Scientist: The target is RelE, an addiction module toxin from Bacillota: MAYKVFYDSRAVDDLAKIDNSSKRIILKTISRVAENPLSRAEGGYGWPLGNKSGRDLTNLLKIKMRGLGYRVVYQLKRTEESMEIIVIGVRADEEVYRLAYERILNNK

The starting design is a 64-residue minibinder: QKWIKYTNKEALIKGYFELFGEEDEEEKKEYEKMSFKELKEQIEIDGVELKKDENGNYLIRFIQ

Folding the sequences together gives this model.
Amino acid sequence: MAYKVFYDSRAVDDLAKIDNSSKRIILKTISRVAENPLSRAEGGYGWPLGNKSGRDLTNLLKIKMRGLGYRVVYQLKRTEESMEIIVIGVRADEEVYRLAYERILNNK
Amino acid sequence: QKWIKYTNKEALIKGYFELFGEEDEEEKKEYEKMSFKELKEQIEIDGVELKKDENGNYLIRFIQ
């Protein structure tokens, strides 16, 4: 059963900066992952971020789109069967992870 | 449309990570545990096409 997909308003802003052809592929990929967004260990497509340099990124997972050079970070809410897109960014993994952490802490 | 051919799964995974300049050994080990079906699904999420030829070789191609 597919998880419901929600977007942080700042992730919507991330998408607005991306060309239409890449945006279409990113959205299709998010929909594909939403069919099973659990971690790899749980049989899903998601790659957990875990703890990074003292940051608790538990329940944050990533999608790597290596061909396009994009990363998507989402928060998984298992009870609600939903996923919230937190960051959509280009390849700089550390930057994307830091931004995801900041957005989670500043959750309005 | 340039297919890249690998003769076995180990060669595919090594070559795949080299193509993207990635050396995450933990992620590589997860790929090594995957069945062909799982690999195909994951690699296609990455934006790369994966198939097998009739001799069991692995073929990959970038989708733009």

How does it sit?

Colleague: Every structure and binding effect here is inferred by computation, not observed. The binder gathers around two target loop residues, R66 and W47. Binder residues Y16 and F20 lie against R66, Y31 hydrogen-bonds to it, and E22, E27 and D46 form salt bridges with it. Target W47 nestles among binder E27, E30, Y31, M34 and Q42.

Scientist: Does I43L reduce the binder's hold on the target?

Colleague: No, the predicted hold becomes much firmer. Neither side chain at this position in the binder's third helix steadily touches the target, so contacts don't explain it. Leucine may suit the helix better. I43L enters the parent sequence, the best design so far.

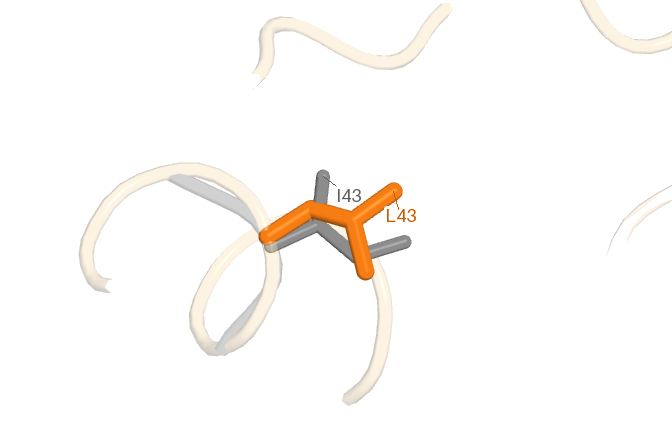
I43L, with no target residue near enough to draw; close-ups show old side chains in gray, new ones in orange and target residues in blue. Each close-up shows one of several predicted models, with close polar atoms joined by dashes; the description keeps to bonds found in a majority of the models.

Scientist: Is binding worse or better with E27L/I45K/Q64D?

Colleague: Much worse in the prediction, with no reliable placement of the binder. The variant removes E27's charge beside target K64 and R66, and puts charges where I45 meets target V33 and Y45 and where Q64 meets target L68. Any of these could contribute.

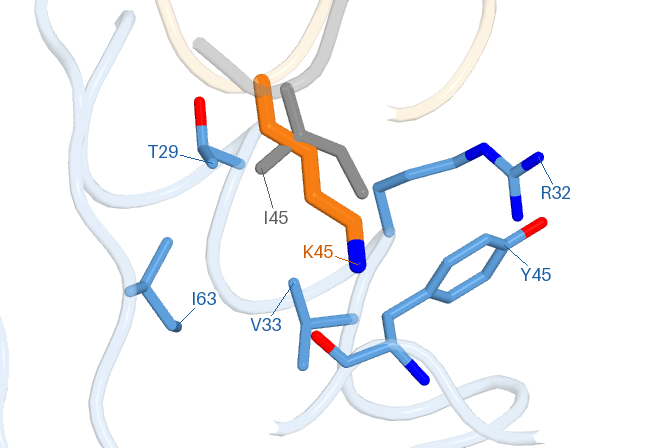
I45K, with the variant laid onto the earlier pose, near target T29, R32, V33 and Y45.

Scientist: Suppose someone swaps in G47A. Is that an upgrade?

Colleague: Yes, a large predicted upgrade. The binder's loop glycine only grazes target G67, whereas alanine rests against both M65 and G67, probably filling a small gap with its methyl group. Binder E27 also gains a salt bridge to target K62. The parent sequence is now I43L/G47A.

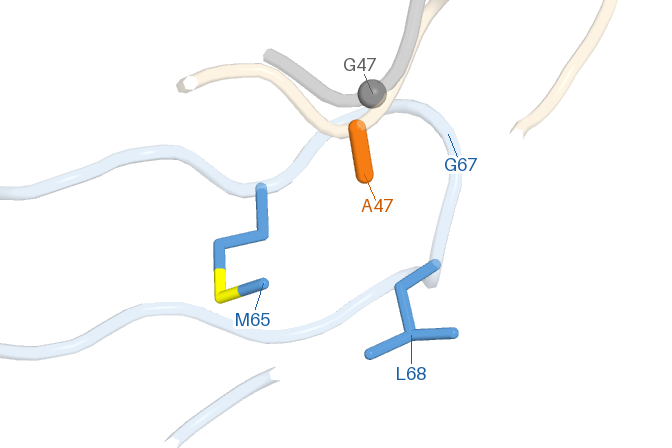
G47A beside target M65, G67 and L68.

Scientist: Does F20R loosen the hold?

Colleague: Yes, the modelled hold drops sharply. Arginine lies against target R66 as phenylalanine does, but brings positive charges together, which likely repel. Binder Y16 also loses contact with R66, and E22 loses its bridge to target K64.

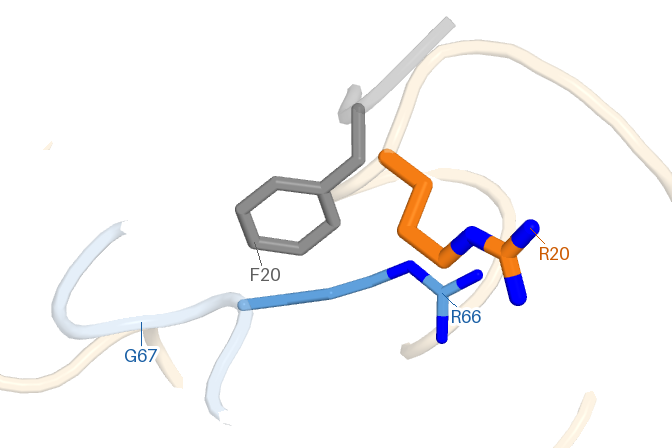
F20R beside target R66 and G67.

Scientist: Is G21D worse or better?

Colleague: Neither; predicted binding is about unchanged. This binder loop position makes no lasting target contact as glycine or aspartate. The parent sequence stays as it is.

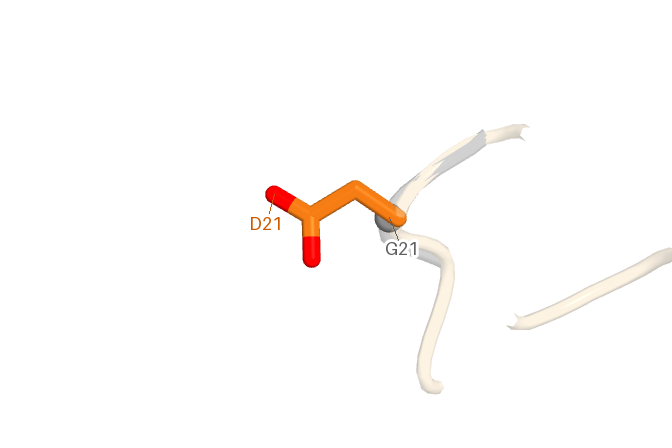
G21D, with no target residue near enough to draw.

Scientist: Would E27L alone be an upgrade?

Colleague: No, a severe predicted downgrade, and the binder's position becomes uncertain. The glutamate, in the second helix, lies against target W47 and pairs with K62, K64 and R66. Leucine keeps a hydrocarbon surface but cannot balance those charges, which suggests the acid is what matters.

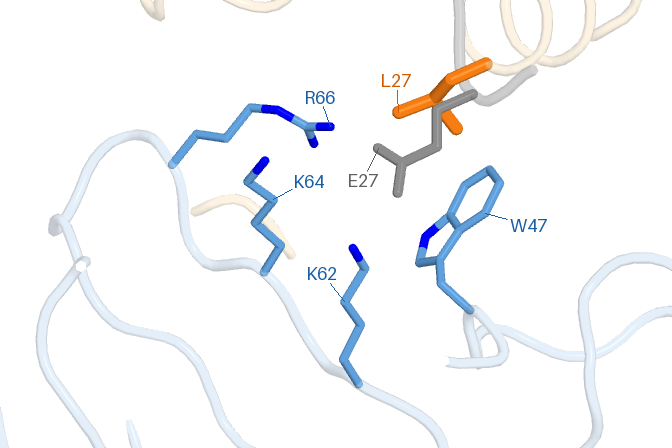
E27L among target W47, K62, K64 and R66.

Scientist: Does D46R weaken the grip?

Colleague: Yes, greatly, according to the model, which finds no dependable arrangement. The binder's aspartate bridges to target R66 while its backbone hydrogen-bonds to the backbone of R66 and G67. A long, positive side chain there plausibly brings both repulsion and crowding.

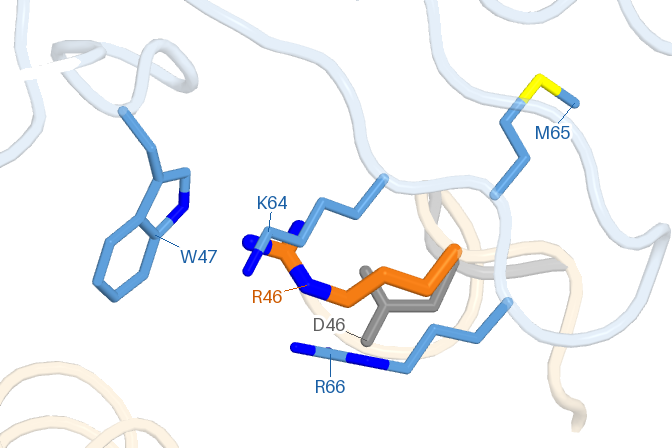
D46R near target W47, K64, M65 and R66.

Scientist: And is D46I worse or better?

Colleague: Far worse, as computed. Isoleucine touches target M65, and binder F17 reaches R66, but position 46 loses its salt bridge and backbone bonds. Binder Y31 also loses its hydrogen bond to R66, and Q42 lets go of target W47. New nonpolar contact apparently cannot replace that network.

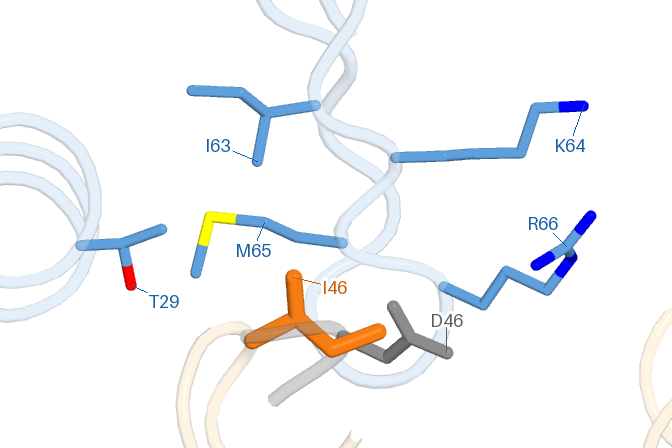
D46I near target K64, M65 and R66.

Scientist: Suppose we take F20P/E44K/A47G. An upgrade?

Colleague: No, a large predicted downgrade. Proline gives up F20's contact with target R66 and may distort the first helix, while glycine undoes the alanine's fit against target M65. Position 44 stays clear of the target either way. The effects can't be separated here.

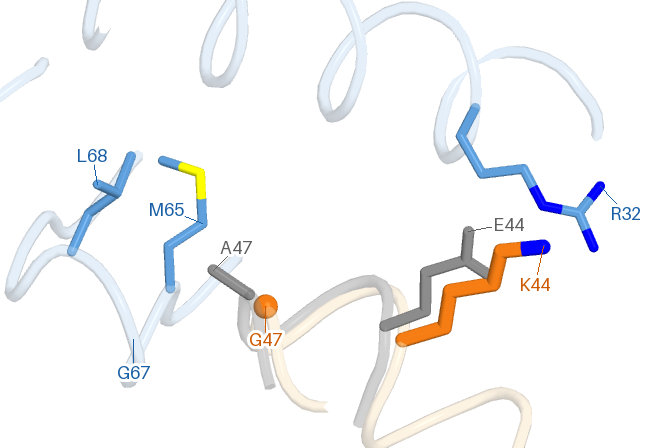
A47G and E44K, with target R32, M65, G67 and L68.

Scientist: Does D46S reduce the hold?

Colleague: Yes, the predicted hold is reduced, though less than with arginine or isoleucine. Serine preserves the backbone bonds to target R66 and G67 but loses the salt bridge, and binder E27 loses its bridge to target K62. I infer that both backbone fit and negative charge count at 46.

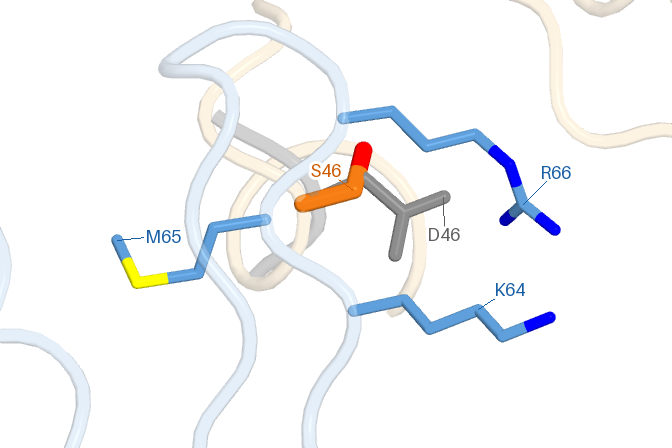
D46S beside target K64, M65 and R66.

Scientist: Is Y16W/F20Y/Q64V worse or better?

Colleague: Much worse, by prediction. Both new rings still meet target R66, and valine settles against target I25 and L68. However, binder D46 loses its backbone-to-backbone bond with R66, E27 loses target K62, and E22 sits near the like-charged target D93. Larger rings might shift the fit, but no substitution is isolated.

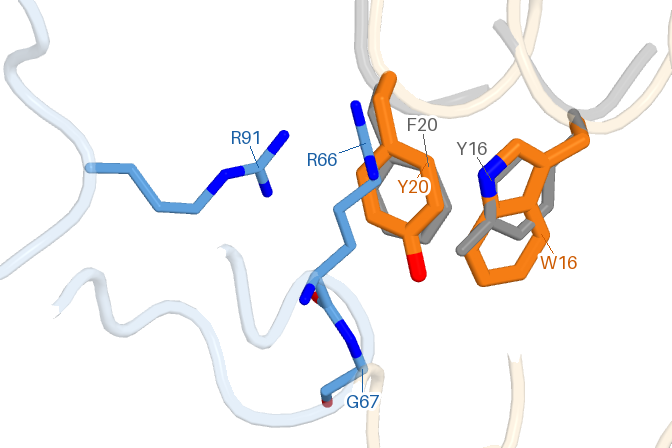
F20Y and Y16W near target R66, G67 and R91.

Scientist: Would Y31K/M34L/A47G be an upgrade?

Colleague: No, a steep computed downgrade, with no trustworthy binding geometry. In the parent sequence, Y31 touches target W47 and hydrogen-bonds to R66, while M34 covers target R40 and W47. Lysine beside R66 looks unfavorable, but the methionine and the helpful alanine go too, so the blame is unclear.

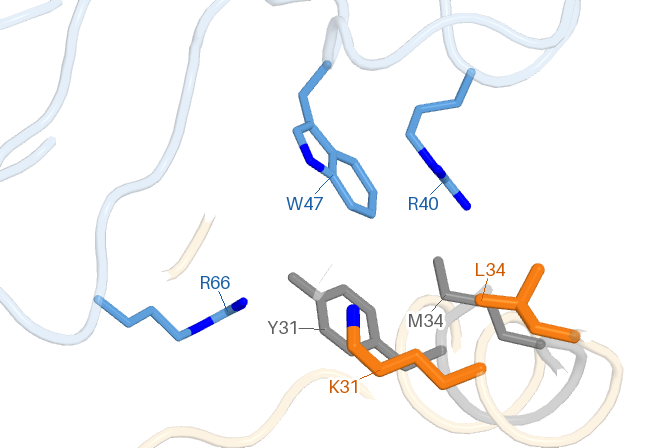
Y31K and M34L near target R40, W47 and R66.

Scientist: Does E22D/Y31E/D46L weaken the hold?

Colleague: Yes, the predicted hold is far weaker, and the model cannot place the binder with confidence. The variant shortens the acid facing target K64, R66 and R71, removes the ring against target W47, and takes away D46's charge. The other substitutions at 46 make leucine a suspect, without proving it responsible.

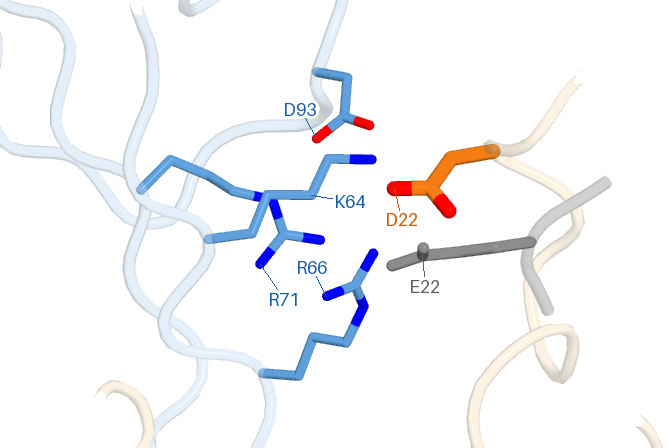
E22D, with the variant laid onto the earlier pose, near target K64, R66, R71 and D93.

Scientist: Is binding worse or better with E22W?

Colleague: Worse, the prediction says. The binder's loop glutamate forms salt bridges with target K64, R66 and R71, while tryptophan finds no stable contact. This basic patch seems to prefer an acid to a bulky ring.

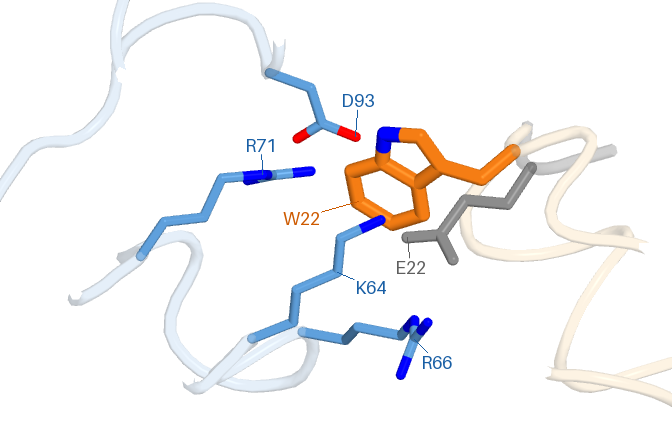
E22W near target K64, R66, R71 and D93.

Scientist: Suppose someone swaps in F20H/E27D/I63E. An upgrade?

Colleague: No, a major predicted downgrade. Histidine stays against target R66 and hydrogen-bonds to its backbone. The shorter D27 keeps target W47, K62 and R66 but misses K64, and binder position 63 still only skims the target. Binder M34 also leaves target R40. Reach may matter at 27, though this combination cannot establish that.

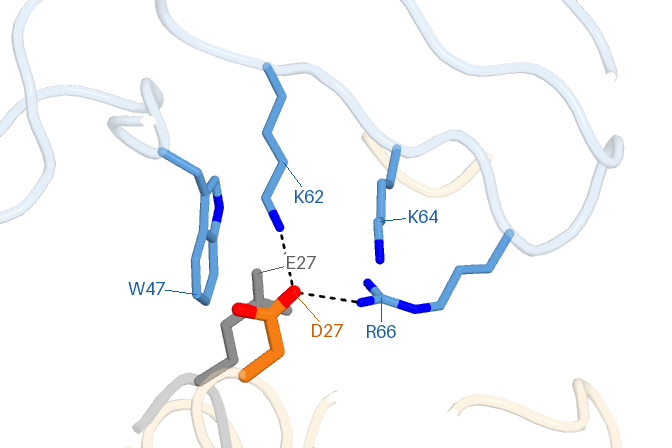
E27D among target W47, K62, K64 and R66.

Scientist: Does G21D/E22D/E54K reduce the hold?

Colleague: No, the predicted hold becomes firmer, and this variant becomes the parent sequence. D22 keeps the bridges to target K64 and R66 but loses R71, while D21 and K54 make no steady target contact. The contacts don't explain the gain. G21D alone makes little difference, and the other substitutions are never tested singly, so none can take the credit.

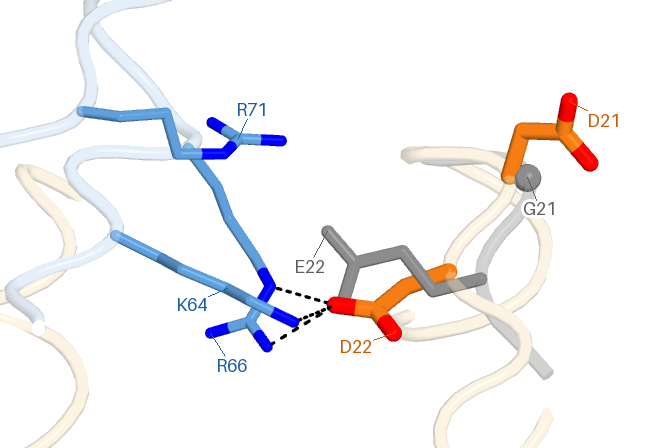
E22D and G21D near target K64, R66 and R71.

Scientist: Which design is best overall?

Colleague: The one carrying G21D/E22D/I43L/G47A/E54K: QKWIKYTNKEALIKGYFELFDDEDEEEKKEYEKMSFKELKEQLEIDAVELKKDKNGNYLIRFIQ

It is predicted to bind far better than the starting design, with a confidently modelled interface.

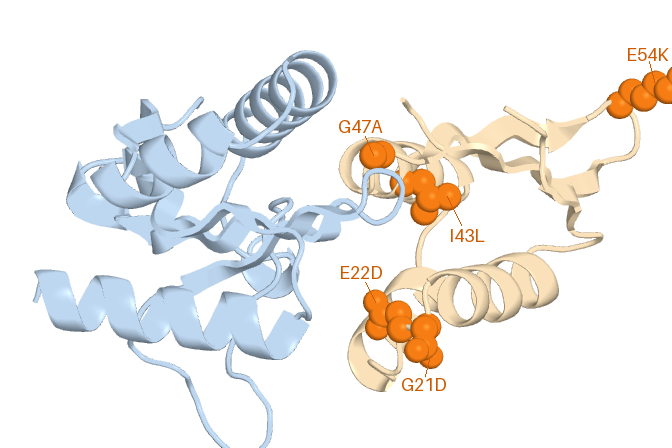
The final complex, with the target pale blue, the binder pale orange and side chains that differ from the start as orange spheres.

Scientist: So what does this target want from a binder?

Colleague: The predictions favor acids around target K62, K64 and R66: glutamate at binder position 27, aspartate at 46 with its backbone bonds intact, and an acid at 22. They favor phenylalanine at 20 against R66, alanine over glycine at 47 against target M65 and G67, and leucine at 43, outside the direct contacts.

The best design also keeps Y16 against R66, Y31, M34 and Q42 around target W47, and I45 against target V33 and Y45, though none is varied alone. The predictions argue against placing positive charge beside R66, or trading the salt-bridging acids for hydrophobic side chains, even when that adds a new contact.